Student: The target is a PilZ domain-containing protein from Acidobacteriota: MPVKASWIDEESGKKVNVLGTTENIGESSALVNLEVLPPVGSEVKLRILEEEKTIIEVSTKVIRVERDPSKPLAALSVLVNLKKWKDVAMEAAQKWVTRHWQLNYEEEWVN

The starting binder is a nanobody, numbered sequentially: QVQLQESGGGLVQPGGSLRLSCAASGTDIKDDDLGWYRQAPGKERELVASINPGDDGSYAESVEGRFTISRDNVKNTLYLQMNSLKPEDTAMYYCRDRDIGSWGQGTQVTVSS

Predicted complex (target, then binder):
Amino acid sequence: MPVKASWIDEESGKKVNVLGTTENIGESSALVNLEVLPPVGSEVKLRILEEEKTIIEVSTKVIRVERDPSKPLAALSVLVNLKKWKDVAMEAAQKWVTRHWQLNYEEEWVN
Amino acid sequence: QVQLQESGGGLVQPGGSLRLSCAASGTDIKDDDLGWYRQAPGKERELVASINPGDDGSYAESVEGRFTISRDNVKNTLYLQMNSLKPEDTAMYYCRDRDIGSWGQGTQVTVSS
């Protein structure tokens, strides 16, 4: 799923805005592929998008990063609003998996 | 120059209530993401509650149902209503403008019998 991540760069004091996608969503966590990785321990605002609309916005903490240039990943821990995170983010992830399965099924039939 | 000034901390018995205030100057808070944080001795500073423009607030599990964040855009002030206080809530409480990164100086809350 598409995401927007934002944080304050502590050296410059400026807001950084980065696009990415979810790799995995847990009950209190998200693993996200981001074009630019935030520092470990930093506070990141994560917005999950559905059809170009923000369906949920949460505050997170960066637990770790994986600096593979082909697939940079940040592991985020959700700090607040966990009940809404479970209800909205997990449901949206289920819908995305269902749509992805449906598209793959259609492709197999046509090809 | 942006300044944030916390007030309303103090000593209170378990089960008591306090209301923290954070007066902002040098910026208009109405369009900003704001938060209350706390730091107990020997622990890292943690986000307790946050509020974005147009929402009612988000809370850490440890305070959900007991604390309420709110803002008054006319007074340019952020609030934290703390009810059913526990000894575990003892900490220095800070407000932050999360779009600018500014911090207040903190106000001490002590919950003790």
């Amino acid at each position: 799923m598409p995401v927007k991540a934002s944080w304050i760069d502590e050296e410059s004091g400026k807001k950084v805005n980065v696009l990415g996608t979810t790799e995995n969503i847990g009950e209190s966590s998200a693993l996200v592929n981001l074009e630019v990785l935030p520092p470990v321990g930093s506070e990141v605002k994560l917005r999950i998008l559905e059809e170009e609309k923000t369906i949920i916005e949460v505050s997170t903490k960066v637990i770790r990063v994986e600096r593979d240039p082909s697939k940079p990943l940040a592991a985020l821990s959700v700090l607040v609003n966990l009940k809404k995170w479970k209800d909205v983010a997990m449901e949206a992830a289920q819908k995305w998996v269902t749509r992805h399965w449906q598209l793959n099924y259609e492709e197999e039939w046509v090809n | 120059q942006v300044q944030l000034q916390e007030s309303g901390g103090g000593l209170v018995q378990p089960g008591g209530s306090l209301r923290l205030s954070c007066a902002a100057s040098g910026t208009d808070i109405k369009d900003d993401d704001l938060g209350w944080y706390r730091q107990a001795p020997g622990k890292e500073r943690e986000l307790v509650a946050s509020i974005n423009p147009g929402d009612d607030g988000s809370y850490a599990e440890s305070v959900e149902g007991r604390f309420t964040i709110s803002r008054d855009n006319v007074k340019n002030t952020l609030y934290l209503q703390m009810n059913s206080l526990k000894p575990e809530d003892t900490a220095m409480y800070y407000c932050r403008d999360r779009d600018i990164g500014s911090w207040g100086q903190g106000t001490q809350v002590t919950v003790s019998s």

Tutor: Every structure and effect here comes from computational prediction, not measurement.

Student: In the first trial, is binding lost with D33S?

Tutor: Yes, predicted binding declines. D33, in the binder's CDR1, forms a salt bridge with target K45, though it also sits near the target's acidic E57. With serine, no reliable pose emerges, suggesting that the bridge outweighs the repulsion.

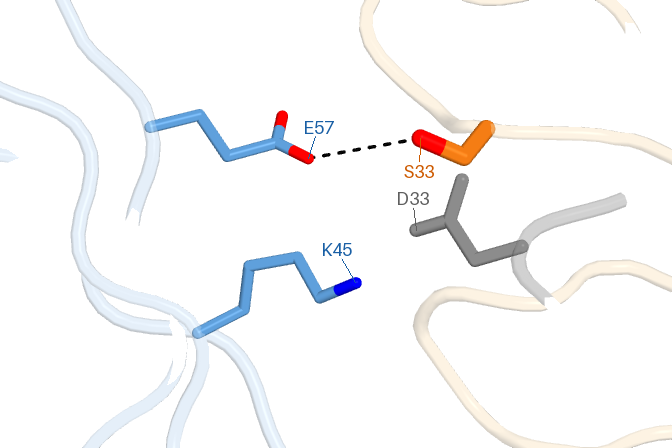
D33S near target K45 and E57, with the old side chain gray, the new one orange and target residues blue. The close-ups each come from a single predicted structure, whose polar contacts are dashed; the description keeps to bonds found in a majority of the models.

Student: Does the R98L variant retain less affinity than the incumbent?

Tutor: Yes, it is predicted to retain less. R98 in CDR3 makes a salt bridge to target E43 and a hydrogen bond to target S59. Leucine can do neither, which may explain why its placement is uncertain.

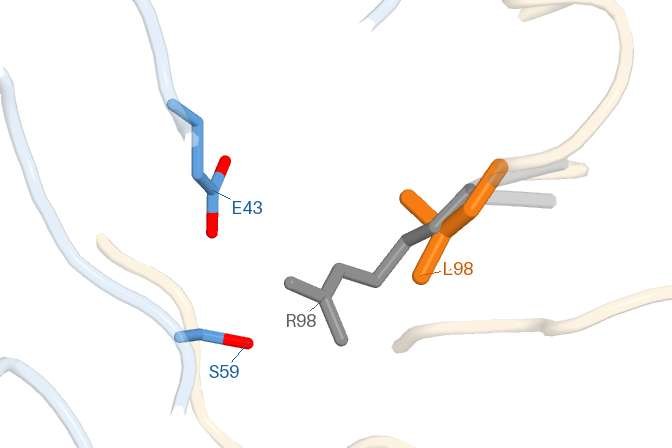
R98L with target E43 and S59.

Student: How does G101S affect recognition of the target?

Tutor: Predicted recognition looks essentially the same. This CDR3 glycine only grazes target I8. Serine rests against it more fully, apparently to little benefit, so the incumbent stays.

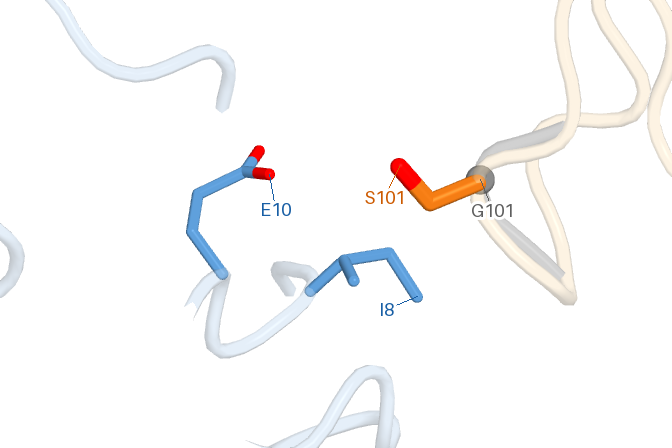
G101S with target I8 and E10.

Student: Any binding penalty from S58T?

Tutor: Yes, a predicted penalty. S58 in CDR2 nestles against the target's loop residues V80 and N81. Threonine keeps the hydroxyl but adds a methyl branch, and the pose becomes doubtful. The space may be too tight for branching.

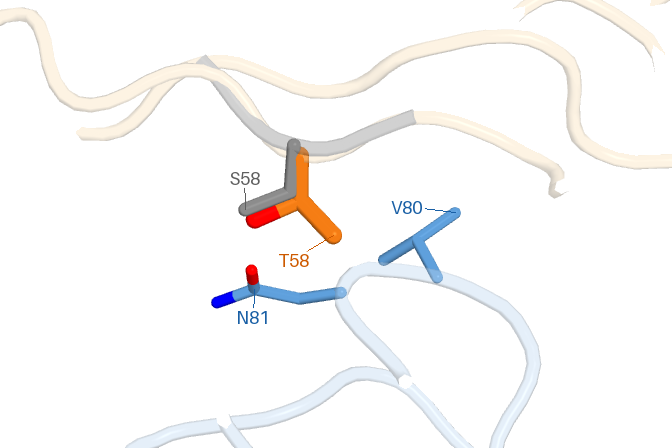
S58T, overlaid on the earlier pose, with target V80 and N81.

Student: What's R96K likely to do to binding?

Tutor: Likely nothing. The CDR3 arginine forms a salt bridge with target E43, which the shorter lysine only brushes. Perhaps the binder's R98 and framework Y37, which also engage E43, make that bridge dispensable. The incumbent keeps R96.

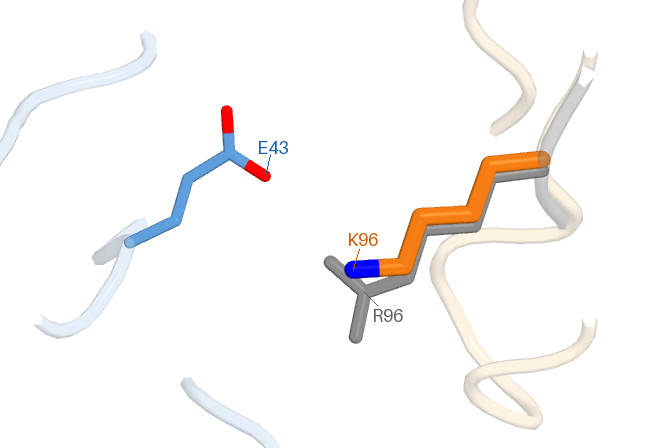
R96K with target E43.

Student: Would D33E, S58P, I100V and G101L together compromise the binder's hold?

Tutor: Yes, the modelled hold weakens, with no dependable pose. Glutamate lengthens the acid facing target K45, and proline constrains the backbone beside target V80 and N81. The two CDR3 substitutions alter light contacts around target I8. None can be blamed individually.

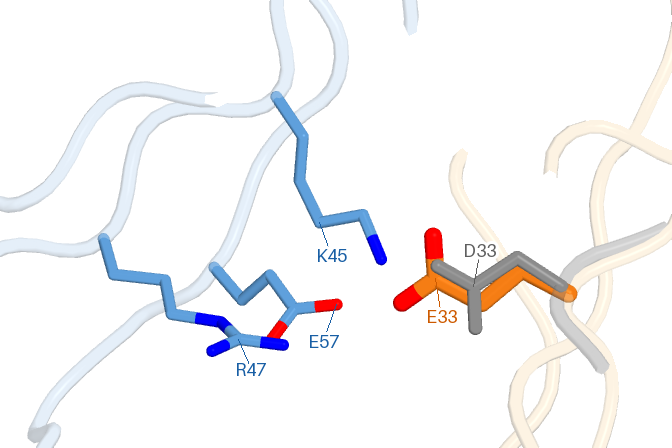
D33E, overlaid on the earlier pose, with target K45, R47 and E57.

Student: Is binding lost with S50V, Y59W, R96K and D99N?

Tutor: Yes, computed binding declines, and the docking is unresolved. In the incumbent's CDR2, S50 skims target S59 and V80, while Y59 makes a backbone-to-backbone hydrogen bond with target N81. In CDR3, D99 forms a salt bridge with target K15, which neutral asparagine cannot keep. R96K is tolerated alone, so suspicion falls on the others or the combination.

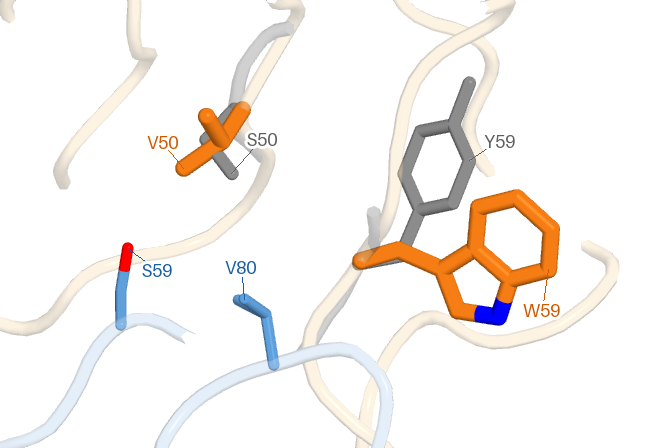
Y59W and S50V with target S59 and V80.

Student: Does a variant with D33F, Y59G, R98K and G101A retain less affinity?

Tutor: No, predicted affinity is about the same, but the binder docks differently. F33 lies against target K4 and R47, and K98 pairs with target E57 instead of E43. G59 and A101 make no lasting contact. This says little about what the original pose tolerates, and the incumbent stays.

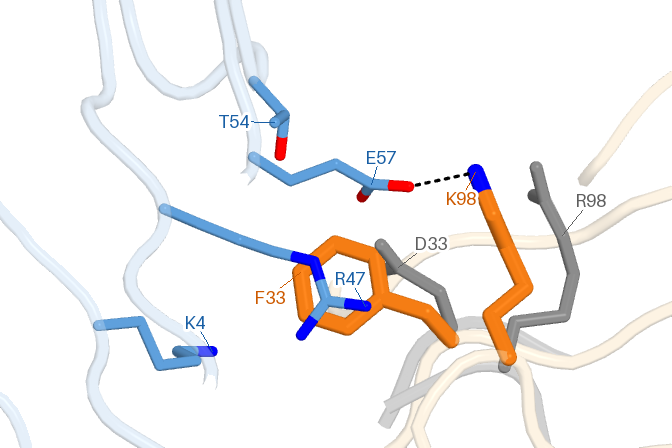
R98K and D33F, with the old binder overlaid on the new pose, near target K4, R47, T54 and E57.

Student: Could you help me understand the effect of S58A on recognition?

Tutor: Predicted recognition improves. Alanine sits against target V80 and N81 just as serine does, so the hydroxyl appears unnecessary. Given the threonine result, a compact side chain seems to suit this spot. The S58A variant becomes the incumbent.

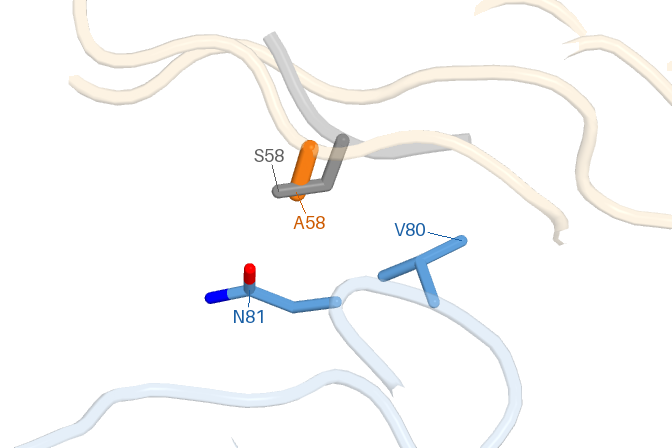
S58A with target V80 and N81.

Student: Any binding penalty from D99R?

Tutor: Yes, a large predicted penalty, and no credible pose. The aspartate's salt bridge to target K15 cannot survive the charge reversal, and arginine probably repels that lysine.

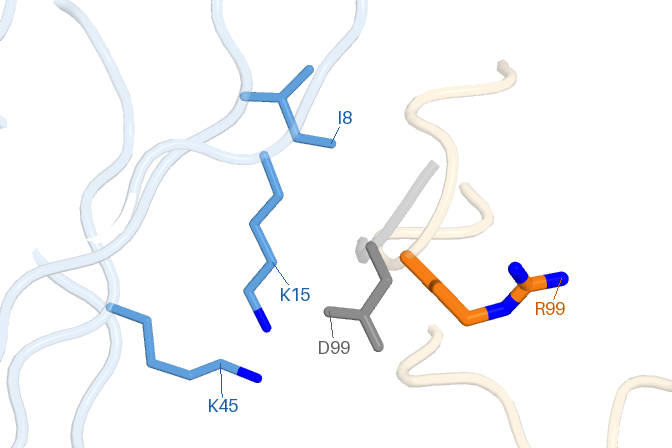
D99R with target I8, K15 and K45.

Student: What's P53S likely to do to binding?

Tutor: Likely enhance it. Neither proline nor serine at this CDR2 position touches the target consistently, so contacts don't explain the gain. Removing proline might let the loop settle more comfortably. The incumbent now carries S58A and P53S.

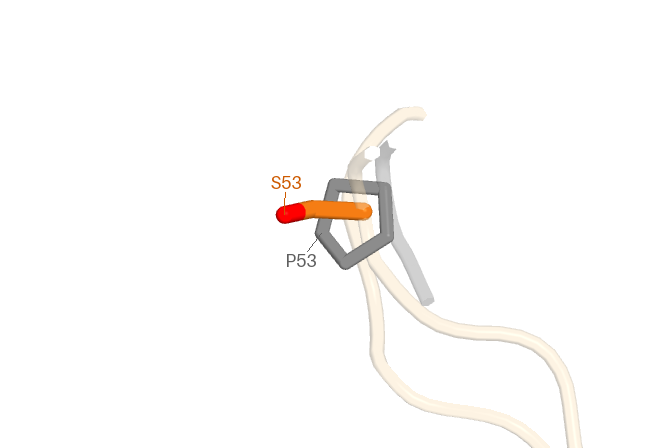
P53S, with no target residue close enough to show.

Student: Would Y59D compromise the hold?

Tutor: Yes, severely, in the prediction. The backbone hydrogen bond to target N81 disappears, and aspartate only grazes target V80 and N81. Binder A58 also loses contact with V80, and a new salt bridge from binder D56 to target K84 doesn't compensate. Although the lost bond involves only backbone atoms, tyrosine may help position this stretch.

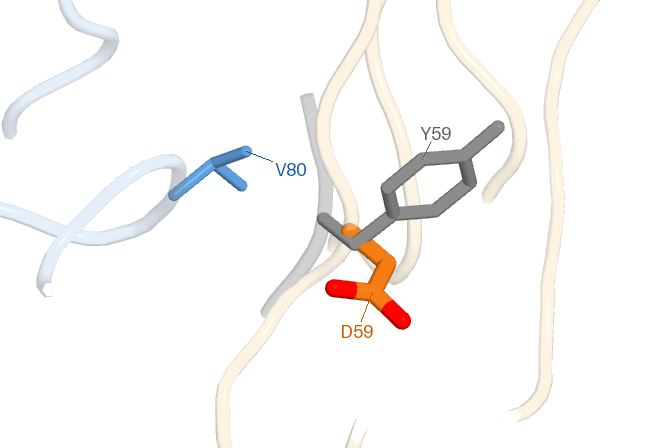
Y59D with target V80.

Student: Is binding lost with D33L, R98L, D99E and I100Y?

Tutor: Yes, predicted binding falls sharply, leaving no trustworthy pose. The leucines remove the charges that pair with target K45 and E43, glutamate lengthens the partner of target K15, and tyrosine adds bulk near target I8 and G13. R98L is unfavorable alone, but the others' shares are unknown.

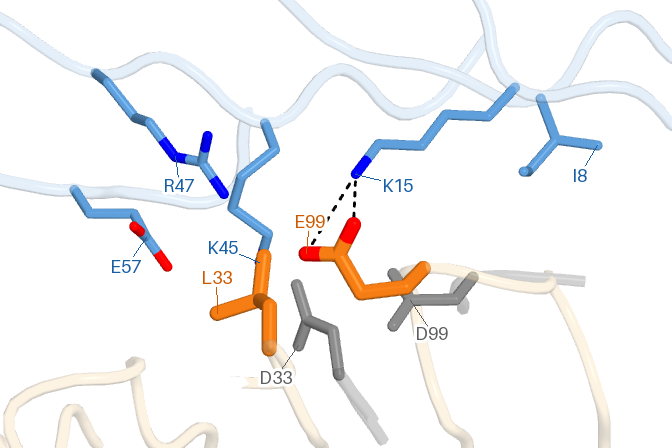
D99E and D33L with target I8, K15, K45, R47 and E57.

Student: Does the R98E variant retain less affinity?

Tutor: Yes, far less is predicted, and the binder finds no settled position. Glutamate puts a negative charge where arginine pairs with target E43, and it cannot normally donate a hydrogen bond to target S59. Repulsion from E43 is a plausible cause.

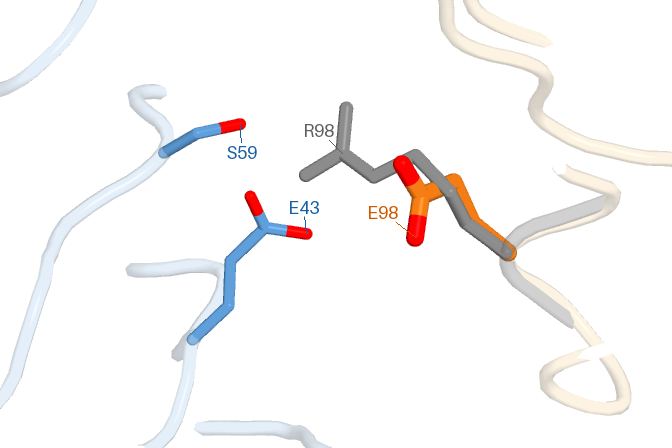
R98E, overlaid on the earlier pose, with target E43 and S59.

Student: How do A58S, R98Q, I100L and G101D affect recognition?

Tutor: Predicted recognition improves. Q98 gives up arginine's contacts with target E43 and S59 and hydrogen-bonds to target K45. D101 rests against target I8, L100 has no persistent contact, and the restored S58 still meets target V80 and N81. Binder D33 also gains a salt bridge to target R47.

A less positive CDR3 may suit the target's basic K15, K45 and R47, but no single substitution can take the credit. All four pass into the new incumbent, alongside P53S.

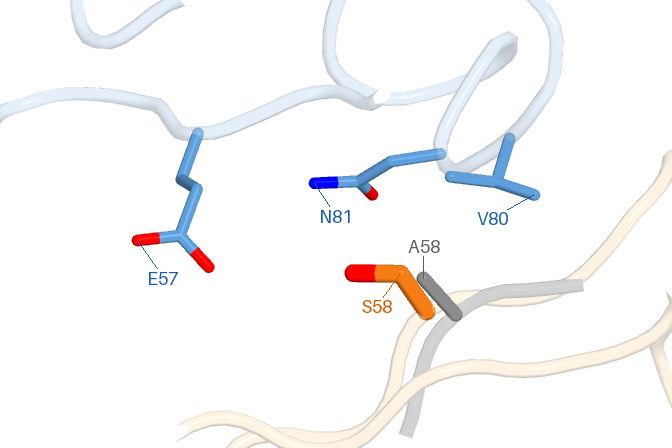
A58S with target E57, V80 and N81.

Student: Any binding penalty from D55G?

Tutor: None predicted, and no bonus either. Neither residue at this CDR2 position makes sustained contact with the target, which fits the indifference. The incumbent keeps D55.

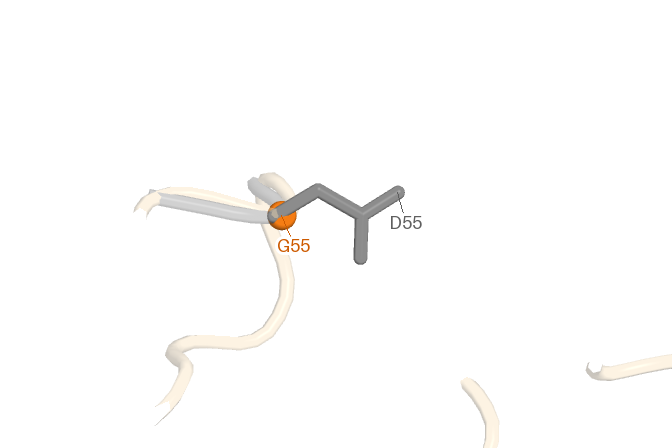
D55G, with no target residue close enough to show.

Student: What are D33F, N52D, R96Q and D101Y likely to do to binding?

Tutor: Likely diminish it greatly, with no convincing pose. The incumbent's D33 bridges target K15, K45 and R47, which phenylalanine cannot do. N52D turns the CDR2 hydrogen-bond partner of target E57 into a like charge. R96Q removes the salt bridge to target E43, and D101Y puts a large ring by target I8. Any of these could contribute.

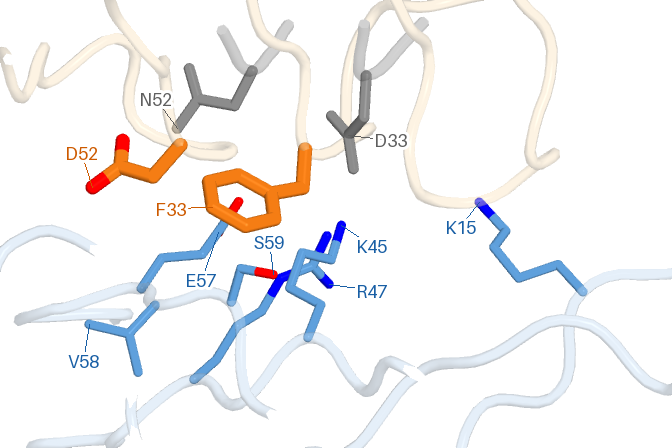
D33F and N52D with target K15, K45, R47, E57, V58 and S59.

Student: Would N52K, S58G, Q98R and D101Y compromise the hold?

Tutor: Yes, the expected hold is much weaker, and the arrangement is uncertain. Lysine could in principle pair with target E57, but it is much longer than asparagine. Glycine removes the side chain against target V80 and N81, arginine puts positive charge where glutamine bonds to target K45, and tyrosine again adds bulk by target I8. Their effects can't be separated.

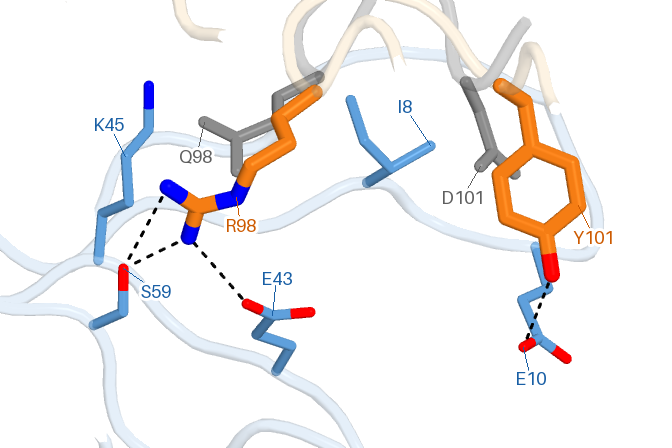
Q98R and D101Y with target I8, E10, E43, K45 and S59.

Student: Which design comes out best overall?

Tutor: The one carrying P53S, R98Q, I100L and G101D, with position 58 back to serine: QVQLQESGGGLVQPGGSLRLSCAASGTDIKDDDLGWYRQAPGKERELVASINSGDDGSYAESVEGRFTISRDNVKNTLYLQMNSLKPEDTAMYYCRDQDLDSWGQGTQVTVSS

Its predicted binding is far better than the starting design's, although confidence in the interface is only moderate.

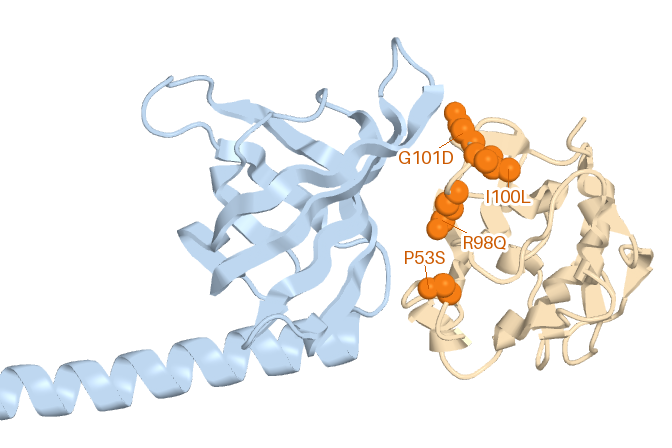
The final complex, with the target pale blue, the binder pale orange and side chains that differ from the start as orange spheres.

Student: What does this target want from a binder?

Tutor: The predictions favor matching the charges along its strands. Binder D33 serves target K15, K45 and R47, and binder D99 also pairs with K15, so keep both acidic. Target E43 is met by binder Y37 and R96, with lysine tolerated at 96 while R98 is present. Binder N52 bonds to target E57, and framework E44 pairs with target K61, though neither is tested alone. Position 98 appears to need a polar hydrogen-bond donor, either arginine or, with its accompanying substitutions, glutamine.

At the target's V80 and N81 loop, the predictions favor alanine or serine at binder position 58 and tyrosine at 59, with framework L47 against V80. Serine is preferred to proline at 53, and modest side chains fit at 101 beside target I8. The substitutions to avoid are serine at 33, threonine at 58, aspartate at 59, leucine or glutamate at 98, and arginine at 99.